Mutating a minibinder against bacterial phosphoglycerate mutase

The target is a bacterial phosphoglycerate mutase, or possibly one domain of it: MGKLYMIRHGQASFGSENYDRLSEMGGEQSRTLANHMLAIGLAPDALYSGAMERQKDTARAMVDLYGERGVSLPGLRIEAAFNEYSSREIIVSYVEDLAGEDPSLAADLANFYSDRKAFQRVFEKILIRWVTGRYRKPGIVTWEAFRDRVNDGLKRIISENGRGRTIVIFTSGGPISAVIQTALGLSDENALRVAWQIANSSVTKFVYDGERLTLAAFNETAHLTLKKDPALVTYR

The starting design is a minibinder of 79 residues: HSTKKERKEALKKIAEVMGELEAKLAVIILRIVKKAMEEEGEYNDESRDRYYNFVIDAAGIEDPDERKEFAELLDIALS

A model of the two together, with the target as the first chain:
Amino acid sequence: MGKLYMIRHGQASFGSENYDRLSEMGGEQSRTLANHMLAIGLAPDALYSGAMERQKDTARAMVDLYGERGVSLPGLRIEAAFNEYSSREIIVSYVEDLAGEDPSLAADLANFYSDRKAFQRVFEKILIRWVTGRYRKPGIVTWEAFRDRVNDGLKRIISENGRGRTIVIFTSGGPISAVIQTALGLSDENALRVAWQIANSSVTKFVYDGERLTLAAFNETAHLTLKKDPALVTYR
Amino acid sequence: HSTKKERKEALKKIAEVMGELEAKLAVIILRIVKKAMEEEGEYNDESRDRYYNFVIDAAGIEDPDERKEFAELLDIALS
């Protein structure tokens, strides 16, 4: 049976650049993960990343470390199917409608910039409405279309590599949860709620056999917790 | 009182600092907060300035003159 490792990118930078780069913490998480993968003898047959800079930067830590240690890797291939959806575009498109329907959202919006928990509740309320609603907004991807893009990309990757391979994909929480949703038959809402639990630089493992995909491990962060620094576990 | 063109230009200048999606979101949030405060009778110079400062802080603007200029852009965009 083949093995699939899906890795969420390291923590992204805050700022006006829309999370295109890793933060200093994201770099540390990525280097820690690379050391862990090398130490356990992970030897991928294929190596992929989504096209976002933070995804590629996370993958680059593995490429650089293995190269420094003289351990061969396949070439890193870019696969846009594993790009994240734009939470900001979704929120901007839905926030006025939902605030008109839900007074508690208006209260959370008042604290959006001053309270991290209010920020999180706004994201959650709007994103849940996005995945559970039948409402279409021009130019805004649906969860269904996003999920299908990710799963079609994964089918191509599995077909290209064949059986019994070890495949590593650097991506984001959204693509990982879409694959988990397919493997477990999750509802759209539960797929989204699973995504929120996926930590930066975490490893989620699947076993594949032809078209069958089985979740083997979820959101592993032992490489971070072994550092004995709770601040290394982030969800950004 | 500002024109549609002036509001669009102000939003563009805000976006040059925060990014396009962040600027749109900030202006939408401030409108919703203003409407809610007006309904409660709590909208005044102090409360407006408090929420403007939350946005200006999020934009990373420290220079007092730049902060004042940015607040003026927010006024125009919201008018």

The site combines helical target residues between R88 and N111 with the loop that follows, F112 to S114. The binder's second helix supplies most of the starting contacts: L21 and E22 meet the target's R88, while L25, I28, I29, I32 and V33 cover a largely hydrophobic surface that includes the target's I91, V92, V95, L109 and F112. From the binder's third helix, Y51, F54, V55 and A58 rest against the target's A110, Y113 and S114.

Every structure and binding outcome here comes from a model's prediction, and none has been measured. Each trial mutates the incumbent, meaning the best design so far, and is compared with it.

Trial 1. E22D/K24L/F54R ranks about level with the starting design. The binder's D22 keeps the salt bridge to the target's R88, and L24 rests on the target's V92, which the lysine only grazed. R54 stays against the target's S114 and adds hydrogen bonds that phenylalanine cannot make, to N111 and the backbone of A110. These additions bring no net predicted gain, so the starting design remains the incumbent.

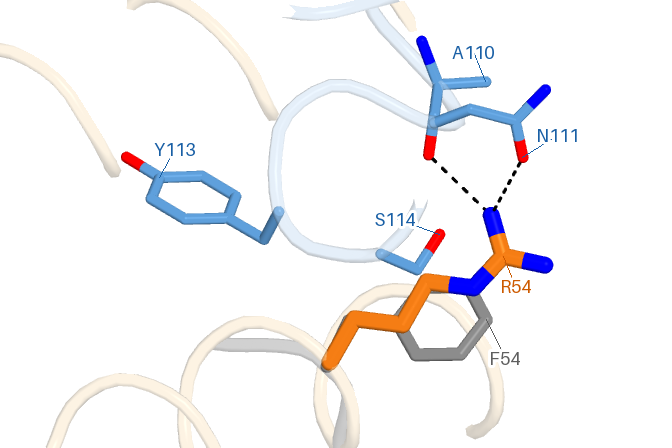
F54R is shown near the target's A110, N111, Y113 and S114, with the old side chain gray, the new one orange and target residues blue. Here and below, any dashes link polar atoms that lie close in one sampled model; the text counts only contacts that most of the models share.

Trial 2. K24L/Y51S comes out far behind in the prediction. The model cannot place this binder reliably, so its new contacts are unknown. Because K24L appeared in trial 1 without an overall penalty, suspicion falls on Y51S: serine may be too small and polar to replace the tyrosine lying against the target's A110. Neither mutation is kept.

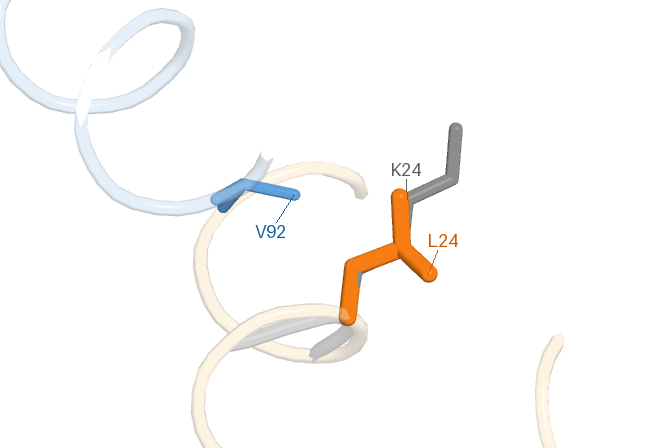
K24L is shown beside the target's V92, with the variant laid onto the earlier design's pose.

Trial 3. V17T/E22M/I32L ranks worse, and its position on the target is uncertain. Methionine at binder position 22 lacks the charge that paired with the target's R88. Leucine at 32 reshapes a side chain that met the target's E96, A99 and L109, while the binder's V17 had only brushed the target's S16. Losing the salt bridge is a plausible cause, but the three mutations cannot be separated, and all are dropped.

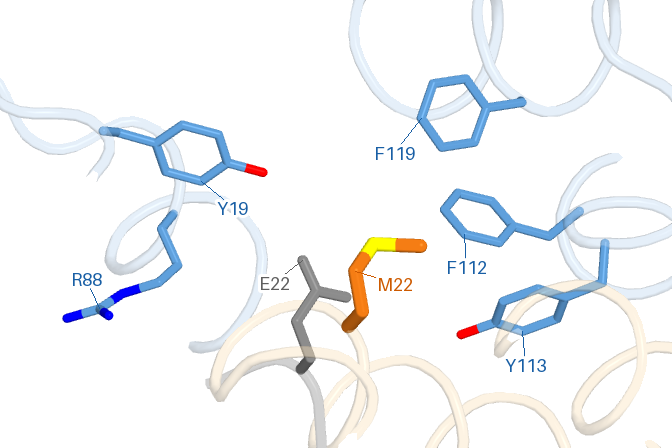
E22M is shown with the target's Y19, R88, F112, Y113 and F119.

Trial 4. With I14L/I28R/F54R, the design comes out ahead in the prediction and becomes the incumbent. The binder's R28 keeps the isoleucine's contacts with the target's V95 and E96, and adds both packing against V92 and a hydrogen bond to its backbone. Arginine may suit this spot because its long stem can cover nonpolar surface while its tip donates hydrogen bonds. R54 repeats the bonds seen in trial 1, and position 14 has no lasting target contact before or after. Elsewhere, the binder's I32 reaches the target's V95 and V33 reaches L109, while L21 leaves R88. The gain belongs to the mutations as a set.

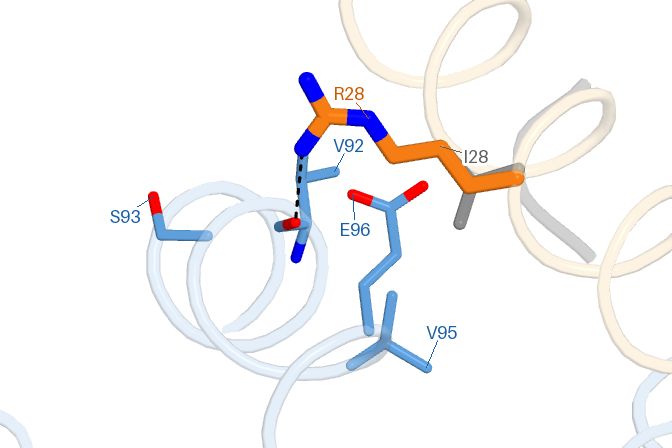
I28R is shown with the target's V92, S93, V95 and E96.

Trial 5. K8E/Y51L also ranks better, and both mutations carry forward. The binder's L51 lies against the target's A110 as the tyrosine did, so an aromatic ring appears unnecessary there. Position 8 stays clear of the target, and the binder's R54 loses its hydrogen bond to the target's N111. These contacts do not explain the improvement.

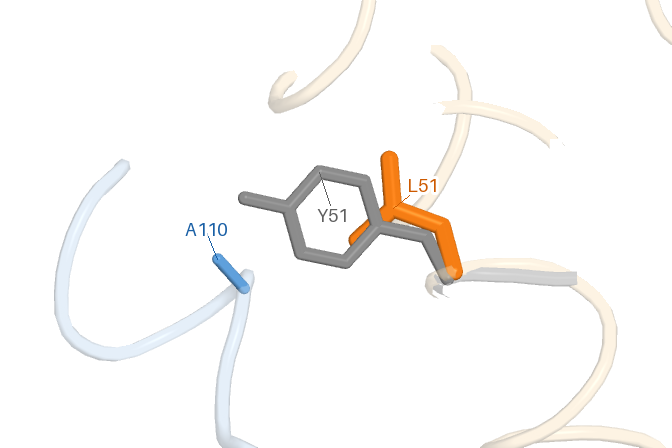
Y51L is shown beside the target's A110.

Trial 6. V17I leaves the ranking essentially unchanged. Neither side chain makes a consistent contact with the target, so the extra carbon presumably has little to act on. The incumbent keeps its valine.

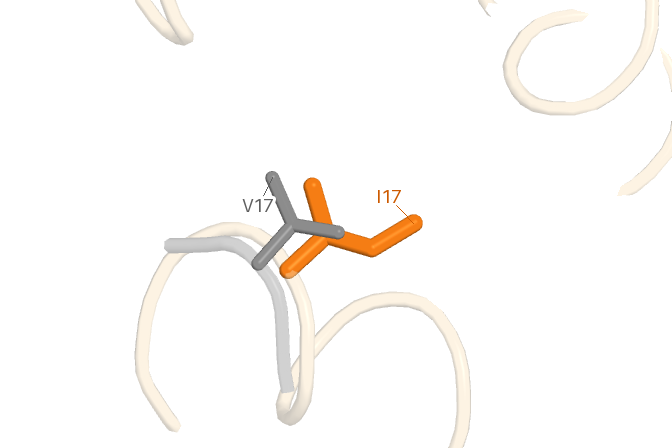
V17I is shown with no target residue close enough to draw.

Trial 7. E22D, on its own, comes out ahead in the prediction and joins the incumbent. Aspartate preserves the packing and salt bridge with the target's R88. The binder's L21 regains its contact with R88, and the backbone of V17 forms a hydrogen bond to the target's S16. The shorter acid may let this part of the binder settle closer. The same mutation brought no net gain in trial 1, so its benefit may depend on the accompanying residues.

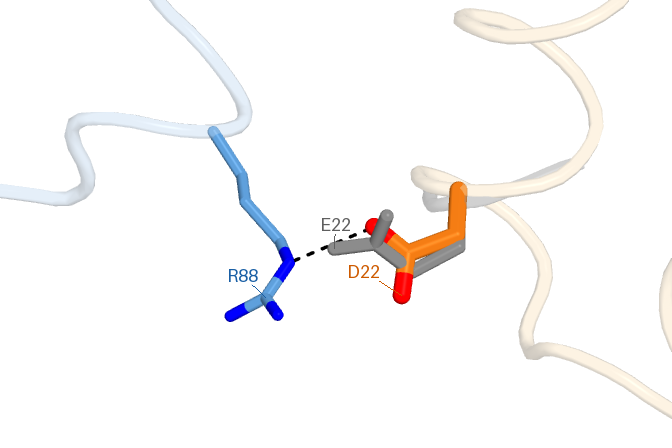
E22D is shown beside the target's R88.

Trial 8. R28K/I29L/I32M ranks far worse and is discarded. The mutations look conservative, yet no dependable binding arrangement emerges. In the incumbent, R28 bonds to the backbone of the target's V92, I29 fits against L109, F112 and Y113, and I32 spans V95, E96, A99 and L109. Preserving charge and hydrophobicity is apparently not enough, which suggests that shape matters at one or more of these positions.

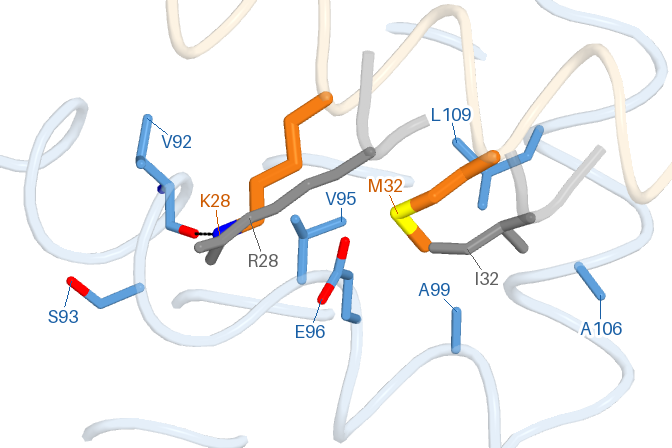
I32M and R28K are shown with the target's V92, S93, V95, E96, A99, A106 and L109.

Trial 9. R54Q falls behind in the prediction, so the arginine stays. Glutamine retains the hydrogen bond to the target's A110 backbone and the packing on S114, and even adds a hydrogen bond to S114. However, the bond between the binder's V17 backbone and the target's S16 disappears. Arginine's length or charge may help seat the whole binder, though the local contacts do not show how. An added hydrogen bond does not guarantee a better design.

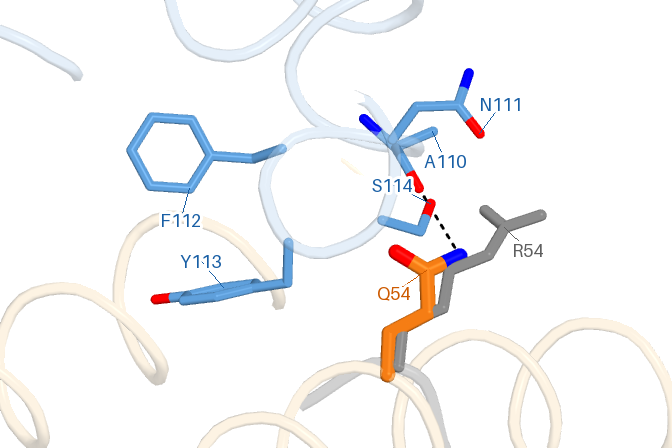
R54Q is shown with the target's A110, N111, F112, Y113 and S114.

Trial 10. I29F/A36L/R54L ranks far worse, with no trustworthy placement on the target. Phenylalanine at binder position 29 could crowd the target's L109, F112 and Y113, and leucine at 36 adds bulk where alanine just skimmed the target's A106. Leucine at 54 cannot offer arginine's hydrogen bond to the target's A110 backbone. Any of these could contribute, and none is retained.

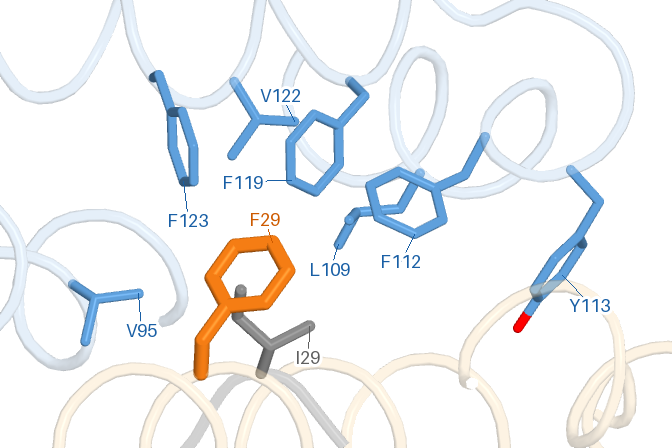
I29F is shown with the target's V95, L109, F112, Y113, F119, V122 and F123.

Trial 11. L21A/L25F/R28E lands far behind in the prediction and is set aside. Without a reliable modelled complex, only the old contacts offer clues. Alanine shortens the side chain that met the target's R88 and E89, and phenylalanine enlarges the one fitted against I91, V92 and F112. Glutamate at binder position 28 removes a hydrogen bond donor and puts negative charge near the target's E96, which could repel it.

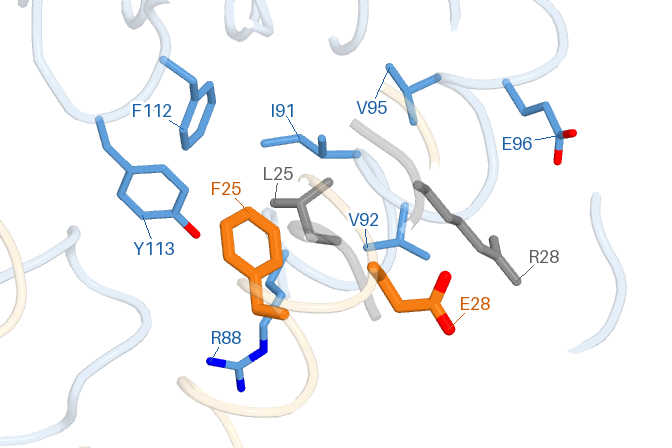
L25F and R28E are shown with the target's R88, I91, V92, V95, E96, F112 and Y113.

Trial 12. For L21F/I32V the ranking is far worse, and the incumbent stands. The binder's F21 still meets the target's R88 and E89, but the smaller V32 no longer reaches the target's V95. The binder's R31 gains a salt bridge to the target's E96, while the backbone hydrogen bonds from binder V17 to target S16 and from binder A26 to target Y113 are lost. Either mutation might have shifted how the binder sits.

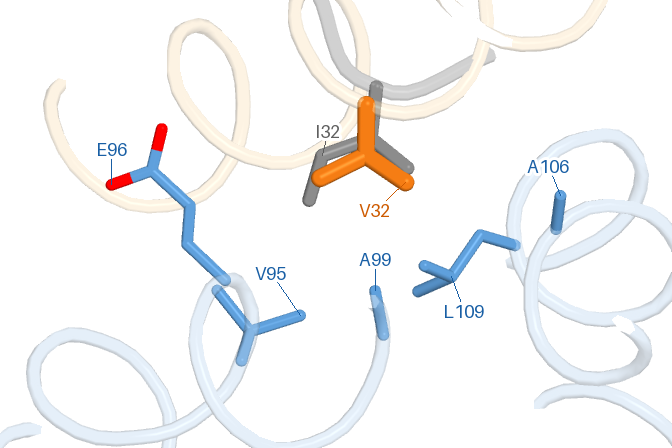
I32V is shown with the target's V95, E96, A99, A106 and L109.

Trial 13. A26L/R54I comes out far behind in the prediction, and the model finds no convincing way to seat it. The binder's A26 lies close enough to the target's Y113 to bond through its backbone, so leucine may be too large there. Isoleucine at 54 also gives up the side-chain hydrogen bond to the target's A110. Both mutations are dropped.

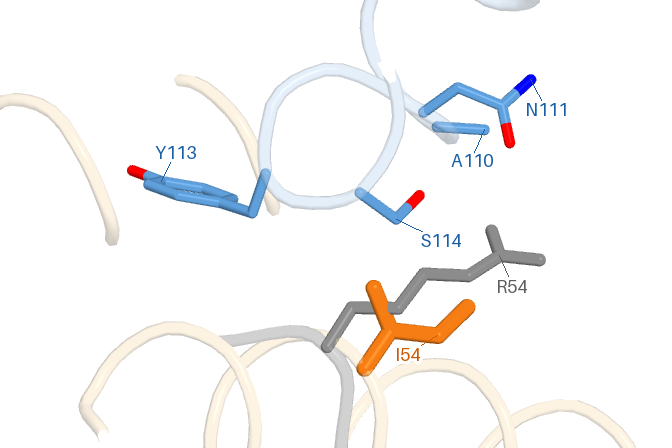
R54I is shown with the target's A110, N111, Y113 and S114, with the variant laid onto the earlier design's pose.

Trial 14. The single mutation V33L ranks far worse, so valine stays. Leucine still touches the target's L109 and A110, but other contacts vanish: the binder's A26 loses its bond to the target's Y113, L51 leaves A110, and R54 no longer rests on S114. The longer side chain probably acts as a wedge, lifting neighbouring parts of the binder off the target.

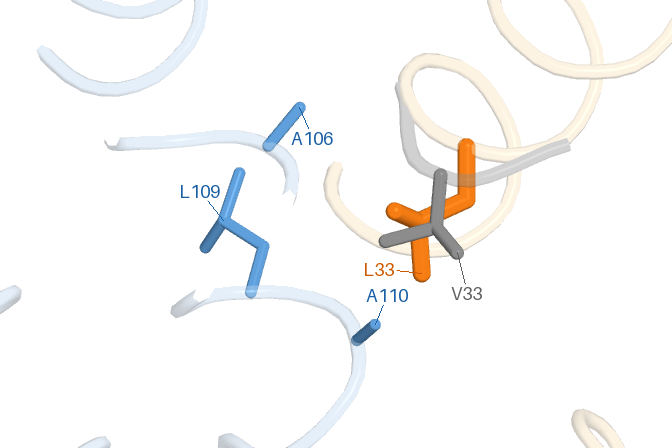
V33L is shown with the target's A106, L109 and A110.

Trial 15. A26V/R28S/R54E comes out behind in the prediction and is not adopted. The binder's V26 packs against the target's Y113 but lacks the backbone bond. S28 bonds to the target's E96 and gives up V92, while E54 bonds to S114 instead of the A110 backbone. The binder's R31 pairs with the target's E96 and I32 reaches A106, but V17 loses its bond to S16. The new contacts seem a poor trade for those involving backbone atoms, although no single mutation can be blamed.

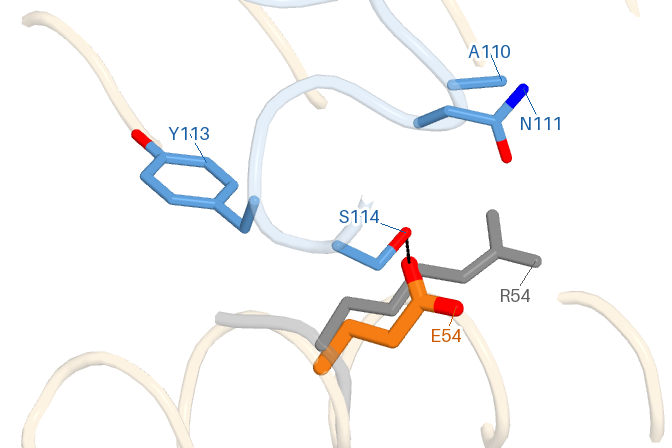
R54E is shown with the target's A110, N111, Y113 and S114.

The best design is the incumbent from trial 7, which carries K8E/I14L/E22D/I28R/Y51L/F54R. It ranks far better than the start, and its interface is predicted with confidence.

Its sequence is: HSTKKEREEALKKLAEVMGELDAKLAVRILRIVKKAMEEEGEYNDESRDRLYNRVIDAAGIEDPDERKEFAELLDIALS

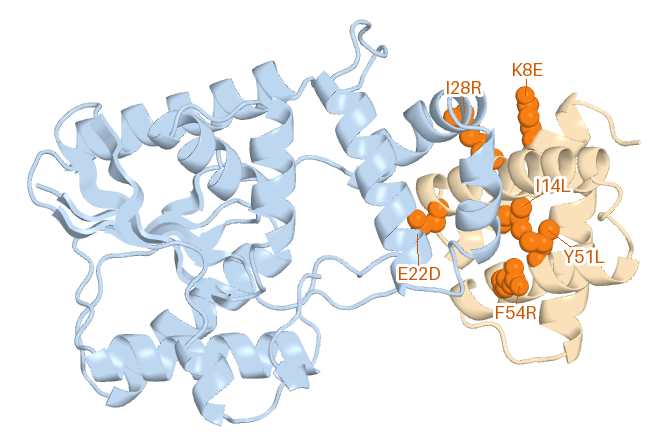
The whole final complex is shown with the target pale blue, the binder pale orange and the side chains that differ from the start as orange spheres.

For this target, the predictions favor a closely fitted hydrophobic face on the binder's second helix: L21 against the target's R88 and E89, L25 against I91, V92 and F112, I29 against L109, F112 and Y113, I32 against V95, E96, A99 and L109, and V33 against L109 and A110. A small residue at binder position 26 appears to suit the close approach to the target's Y113. On the third helix, L51 covers the target's A110, while V55 and A58 meet Y113.

Around that face, the predictions favor a short acid at binder position 22 to pair with the target's R88, and arginines at 28 and 54 that bond to the target's backbone at V92 and A110. Single mutations support aspartate over glutamate at 22, arginine over glutamine at 54 and valine over leucine at 33, whereas the other preferences are inferred from contacts and combined mutations. The predictions argue against extra bulk at 33 and, less certainly, against enlarging 26, reshaping the other hydrophobic residues of the second helix, removing the charge at 22, replacing R28 or putting a small polar residue at 51.